User: How does this antibody Fv sit on its target, sulfiredoxin?

Target: MLRTHTLPIDEVYVPVKRAKTLEAGKVEALANDILENGQTTPIRVRQGKGRYVLIEGYHRLEALRALGEETVTGFVVQARQH

Starting design: VH: QVQLQQSGPELVRPGASVKMSCKASGYILYLLYFHWVKQRPGQALEWIGMITIIFGIETLNQKFRGKATLNVDKSSNTAYMQLSSLTSEDSAVYYCARSDQYVAYWGQGTTLTVSS VL: DIQMTQSPASLSASVGETVTITCRASENVGFRLTWYQQKQGKSPQLLVYNADELEEGVPSRFSGSGSGTQFSLKINSLQPEDFGGYFCQHLSNKSSTFGGGTKLEVK

Reply: All structures and outcomes here are model predictions, and experiments might disagree. H: and L: mark the antibody's heavy and light chains, each numbered sequentially, while target residues have no prefix.

H:Tyr27 hydrogen-bonds to the Lys20 backbone, H:Leu32 rests on Leu22, Ala24 and Val27, and H:Lys74 forms a salt bridge with Glu28. Several light-chain residues gather around Tyr13, and L:Arg32 pairs with Asp10. This design is the initial template, the running best on which substitutions are made.

User: What does L:Glu53Leu do in the first round?

Reply: Computed binding goes down. In CDR-L2, the glutamate lies against Tyr13 and hydrogen-bonds to it. Leucine cannot make that bond, and its position is uncertain.

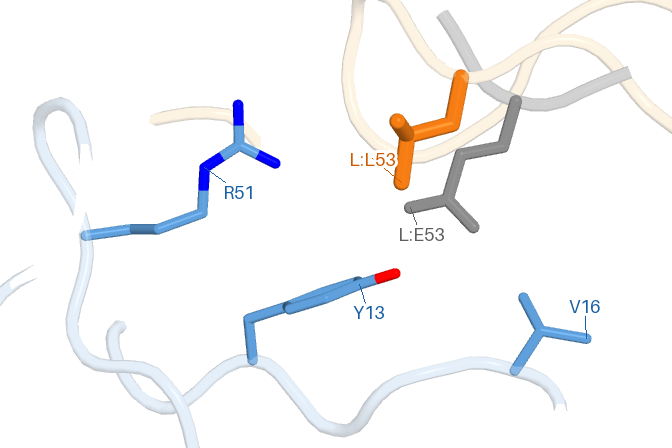
L:Glu53Leu is shown with Tyr13, Val16 and Arg51, with the old side chain gray, the new one orange and target residues blue. Each close-up shows one of several predicted models, with close polar atoms joined by dashes; the discussion ignores those that don't recur across predictions.

User: And H:Tyr30Asn?

Reply: Predicted binding is about the same, so the template stays. This CDR-H1 tyrosine touches Lys20 and Leu22, whereas asparagine keeps only Leu22, suggesting that its Lys20 contact is dispensable.

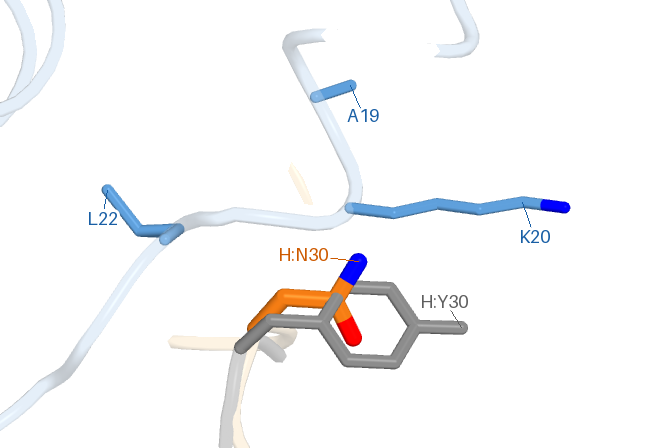
H:Tyr30Asn is shown with Ala19, Lys20 and Leu22.

User: What about L:Gly30Leu?

Reply: It gives a better predicted binder, which becomes the template. Glycine makes no stable contact from this CDR-L1 position, while leucine reaches Asp10 and Glu11, probably covering the carbon portions of these acidic residues.

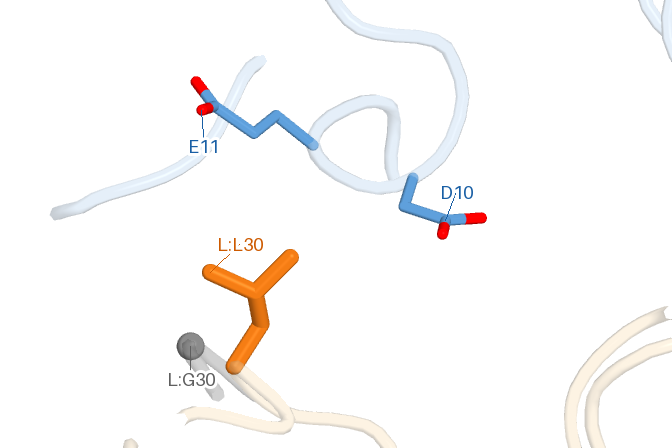
L:Gly30Leu is shown with Asp10 and Glu11.

User: How does H:Leu32Tyr fare?

Reply: It is far inferior by the score. Leucine in CDR-H1 fits the nonpolar patch of Leu22, Ala24 and Val27, but tyrosine hydrogen-bonds to Glu62 and Arg65 instead. Its neighbours gain contacts with Ala24, Arg65 and Ala66 and lose others with Lys20 and Glu28. The new bonds apparently cannot repay leaving the patch.

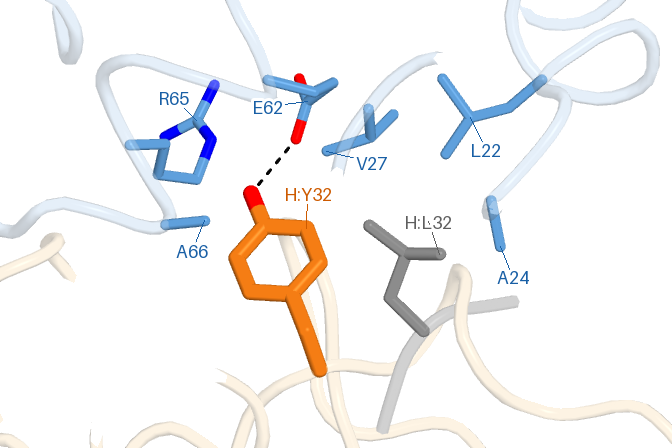
H:Leu32Tyr is shown with Leu22, Ala24, Val27, Glu62 and Arg65.

User: What happens with L:Phe31Leu?

Reply: It is predicted to weaken binding greatly. The CDR-L1 ring lies against Tyr13 and Arg51, while leucine cannot be placed reliably. A flat aromatic face probably suits those partners better.

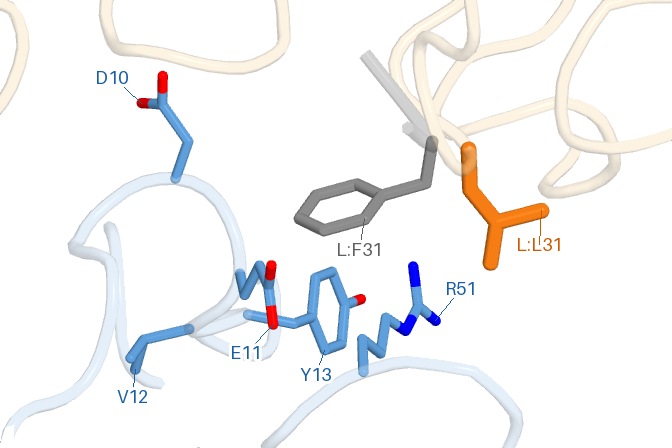
L:Phe31Leu is shown with Glu11, Tyr13 and Arg51.

User: And L:Leu30Glu?

Reply: Computed binding goes down sharply. Leucine's contacts with Asp10 and Glu11 give way to a glutamate with no well-defined position, plausibly because like charges repel.

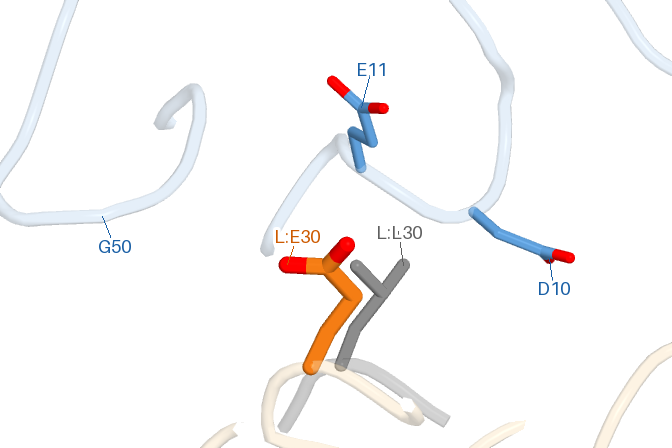
L:Leu30Glu is shown with Asp10, Glu11 and Gly50.

User: What does H:Leu29Asp do?

Reply: The result is a far better predicted binder and the new template. Leucine only grazes Leu22 and Ala24 from CDR-H1. Aspartate settles against Glu23 and Ala24 and hydrogen-bonds to the Ala24 backbone, which may anchor the loop, although H:Phe55 loses Glu28 and H:Tyr102 loses Val14.

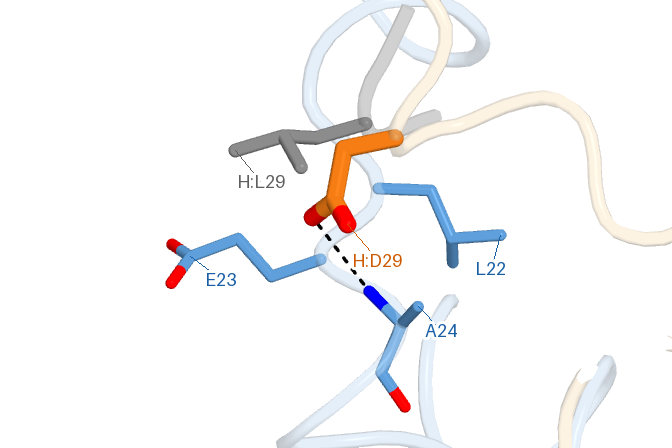
H:Leu29Asp is shown with Leu22, Glu23 and Ala24.

User: What if a round combines H:Asp29Ser, H:Tyr30Asn and L:Leu30Gly?

Reply: Together they are predicted to weaken binding. Serine loses the Ala24 bond, asparagine loses Lys20, and glycine gives up Asp10 and Glu11. New contacts from H:Tyr102 to Val14 and from L:Phe31 to Glu11 and Val12 do not appear to compensate. Two earlier gains are removed, but this round cannot apportion the loss.

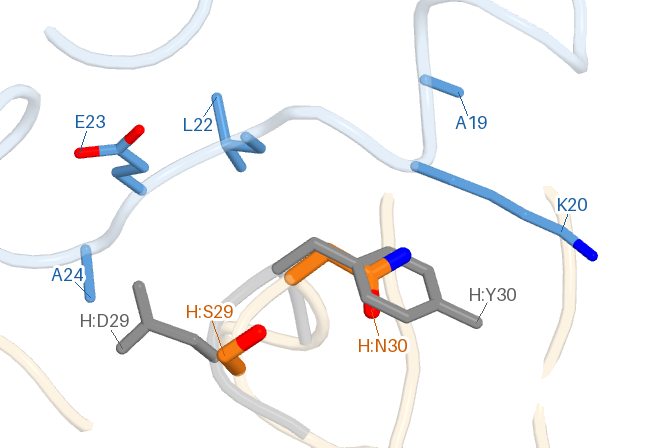
H:Asp29Ser and H:Tyr30Asn are shown with Lys20, Leu22, Glu23 and Ala24.

User: And H:Tyr30Leu alone?

Reply: That is a poorer predicted binder. Leucine still touches Lys20 and Leu22, but H:Tyr27 and H:Asp29 lose their bonds to the target backbone, while H:Ile57 gains Leu67 and L:Phe31 gains Glu11. Since asparagine is tolerated here in an earlier template, a disturbed loop seems a likelier cause than the missing ring.

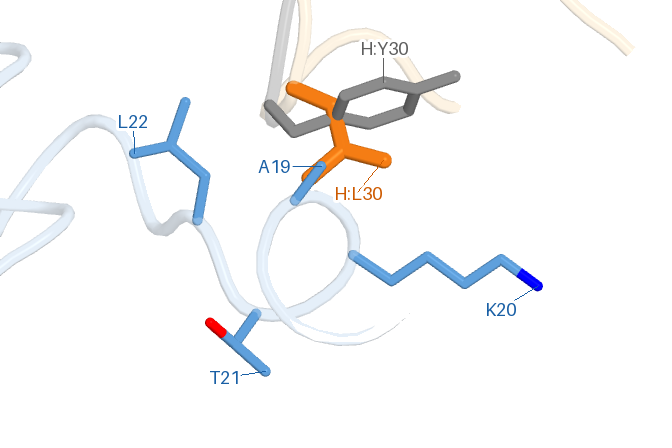
H:Tyr30Leu is shown with Ala19, Lys20, Thr21 and Leu22.

User: How about H:Leu32Ile?

Reply: It is roughly level by the score, so leucine stays. Isoleucine loses Val27 but holds Leu22 and Ala24, apparently enough of the nonpolar patch.

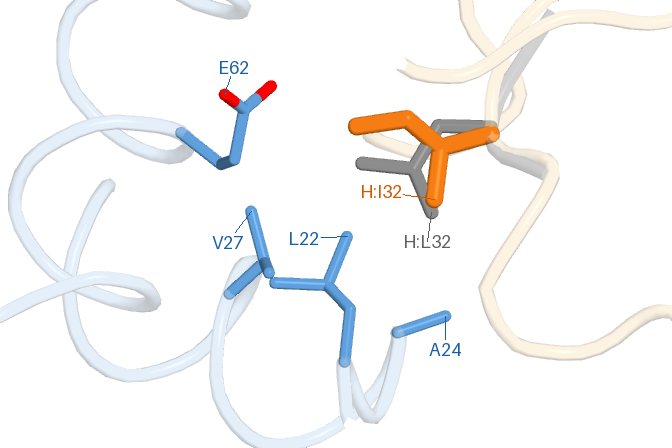
H:Leu32Ile is shown with Leu22, Ala24, Val27 and Glu62.

User: What comes of H:Asp100Asn?

Reply: Computed binding goes up, and the substitution joins the template. In CDR-H3, aspartate just brushes Ala19, and asparagine brushes Ala19 and Tyr58. Removing the charge may help, but these faint contacts do not explain the gain.

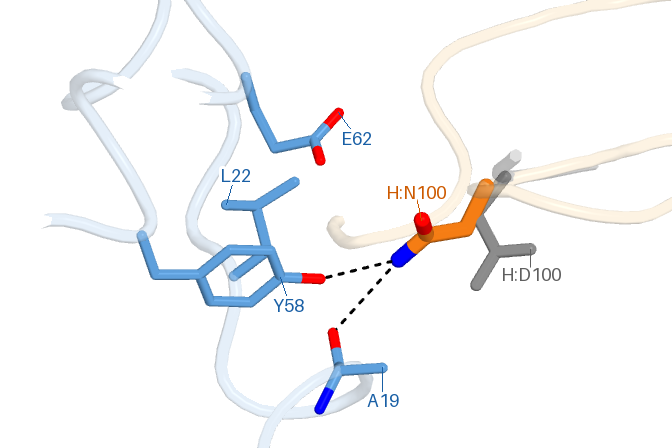
H:Asp100Asn is shown with Ala19, Leu22, Tyr58 and Glu62.

User: And its neighbour, H:Gln101Trp?

Reply: Predicted binding hardly moves, and the template keeps glutamine. Where glutamine touches Val14, tryptophan spreads across Ile9, Val14, Leu61, Glu62 and Arg65 and hydrogen-bonds to Glu62. The H:Asn100 backbone also bonds to Arg65. However, L:Arg32 fits less closely against Asp10 and L:Asn93 loses its Glu69 bond, so gains and losses may cancel.

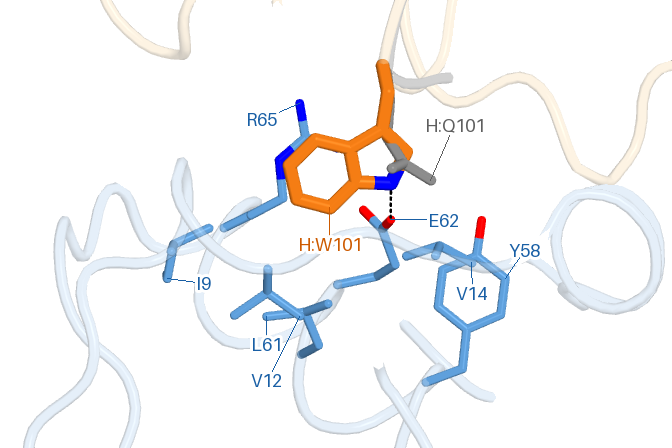
H:Gln101Trp is shown with Ile9, Val14, Leu61, Glu62 and Arg65.

User: What does L:Asn50Val do?

Reply: The variant is inferior by the score. Valine presses on Tyr13 from CDR-L2, where asparagine only skims it, but L:Glu53 loses both its hydrogen bond and its contact with that ring. This probably outweighs the contacts gained by H:Tyr27 with Lys20 and L:Phe31 with Glu11.

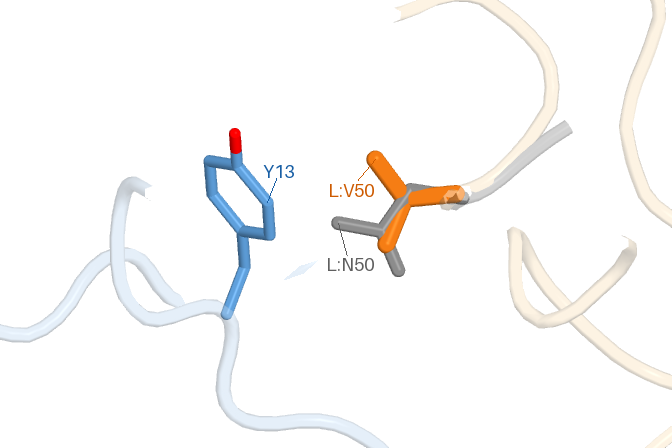
L:Asn50Val is shown with Tyr13.

User: How do H:Phe55Thr, H:Ser99Gly and L:Asn93His fare together?

Reply: They are predicted to strengthen binding, and all three enter the template. In CDR-H2, phenylalanine touches Ala31 and Leu67, while threonine touches Ala66 and Leu67 and bonds to the Ala66 backbone. Neither H:Ser99 nor H:Gly99 makes a lasting target contact. In CDR-L3, histidine trades asparagine's bond to the Glu69 backbone for contacts with Ile9, Asp10 and Glu70, bonding to Asp10 through both side chain and backbone.

Elsewhere, H:Leu32 gains Glu62 and L:Lys94 loses Glu70, while H:Asp29 exchanges its close fit on Glu23 and Ala24 for a backbone-to-backbone bond with Ala24. No single substitution can take the credit.

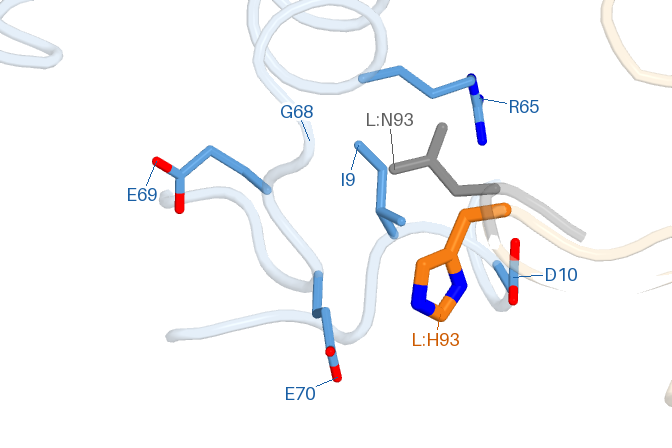
L:Asn93His is shown with Ile9, Asp10, Glu69 and Glu70.

User: And L:Glu53Trp?

Reply: Computed binding goes down. Tryptophan lies against Val14 and Pro15, giving up glutamate's bond to Tyr13. Although L:Phe31 and L:Arg32 make new contacts with Tyr13, the salt bridge from L:Arg32 to Asp10 breaks and H:Tyr27 loosens against Lys20. As with leucine here, losing the bond to Tyr13 is a plausible cost.

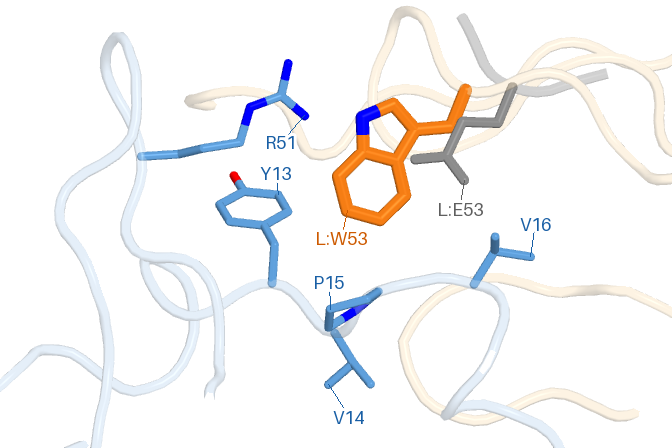
L:Glu53Trp is shown with Tyr13, Val14, Pro15, Val16 and Arg51.

User: Which design is best overall?

Reply: The template from round fourteen is a far better predicted binder than the start, and its interface is modelled with confidence. It carries H:Leu29Asp, H:Phe55Thr, H:Ser99Gly, H:Asp100Asn, L:Gly30Leu and L:Asn93His.

Final design: VH: QVQLQQSGPELVRPGASVKMSCKASGYIDYLLYFHWVKQRPGQALEWIGMITIITGIETLNQKFRGKATLNVDKSSNTAYMQLSSLTSEDSAVYYCARGNQYVAYWGQGTTLTVSS VL: DIQMTQSPASLSASVGETVTITCRASENVLFRLTWYQQKQGKSPQLLVYNADELEEGVPSRFSGSGSGTQFSLKINSLQPEDFGGYFCQHLSHKSSTFGGGTKLEVK

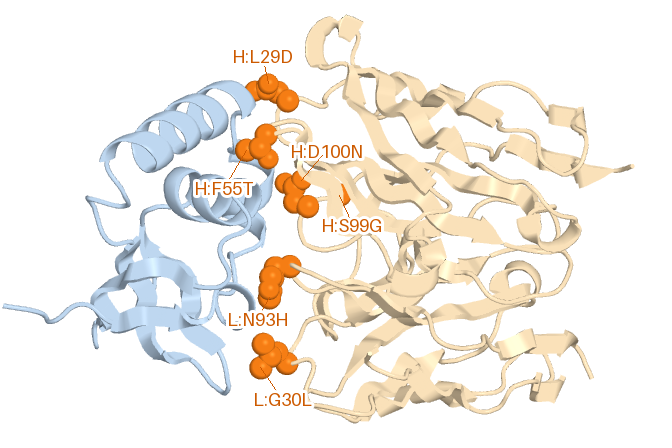
The final complex is shown with the target pale blue, the binder pale orange and side chains that differ from the start as orange spheres.

User: What does this target want from a binder?

Reply: On the heavy chain, the predictions favor H:Asp29 bonding to the Ala24 backbone and an aliphatic residue, H:Leu32 or H:Ile32, over Leu22 and Ala24. They also prefer neutral H:Asn100 to aspartate. On the light chain, they favor nonpolar L:Leu30 against Asp10 and Glu11, aromatic L:Phe31 against Tyr13 and Arg51, and L:Glu53 bonding to Tyr13. H:Thr55, H:Gly99 and L:His93 are supported only as a group. The salt bridges from L:Arg32 to Asp10 and H:Lys74 to Glu28 remain in the final design, though neither is tested directly.

The predictions argue against an acid in place of L:Leu30, tyrosine in place of H:Leu32, and leucine in place of L:Phe31 or H:Tyr30. Added contact alone does not ensure better computed binding, especially when it costs existing hydrogen bonds.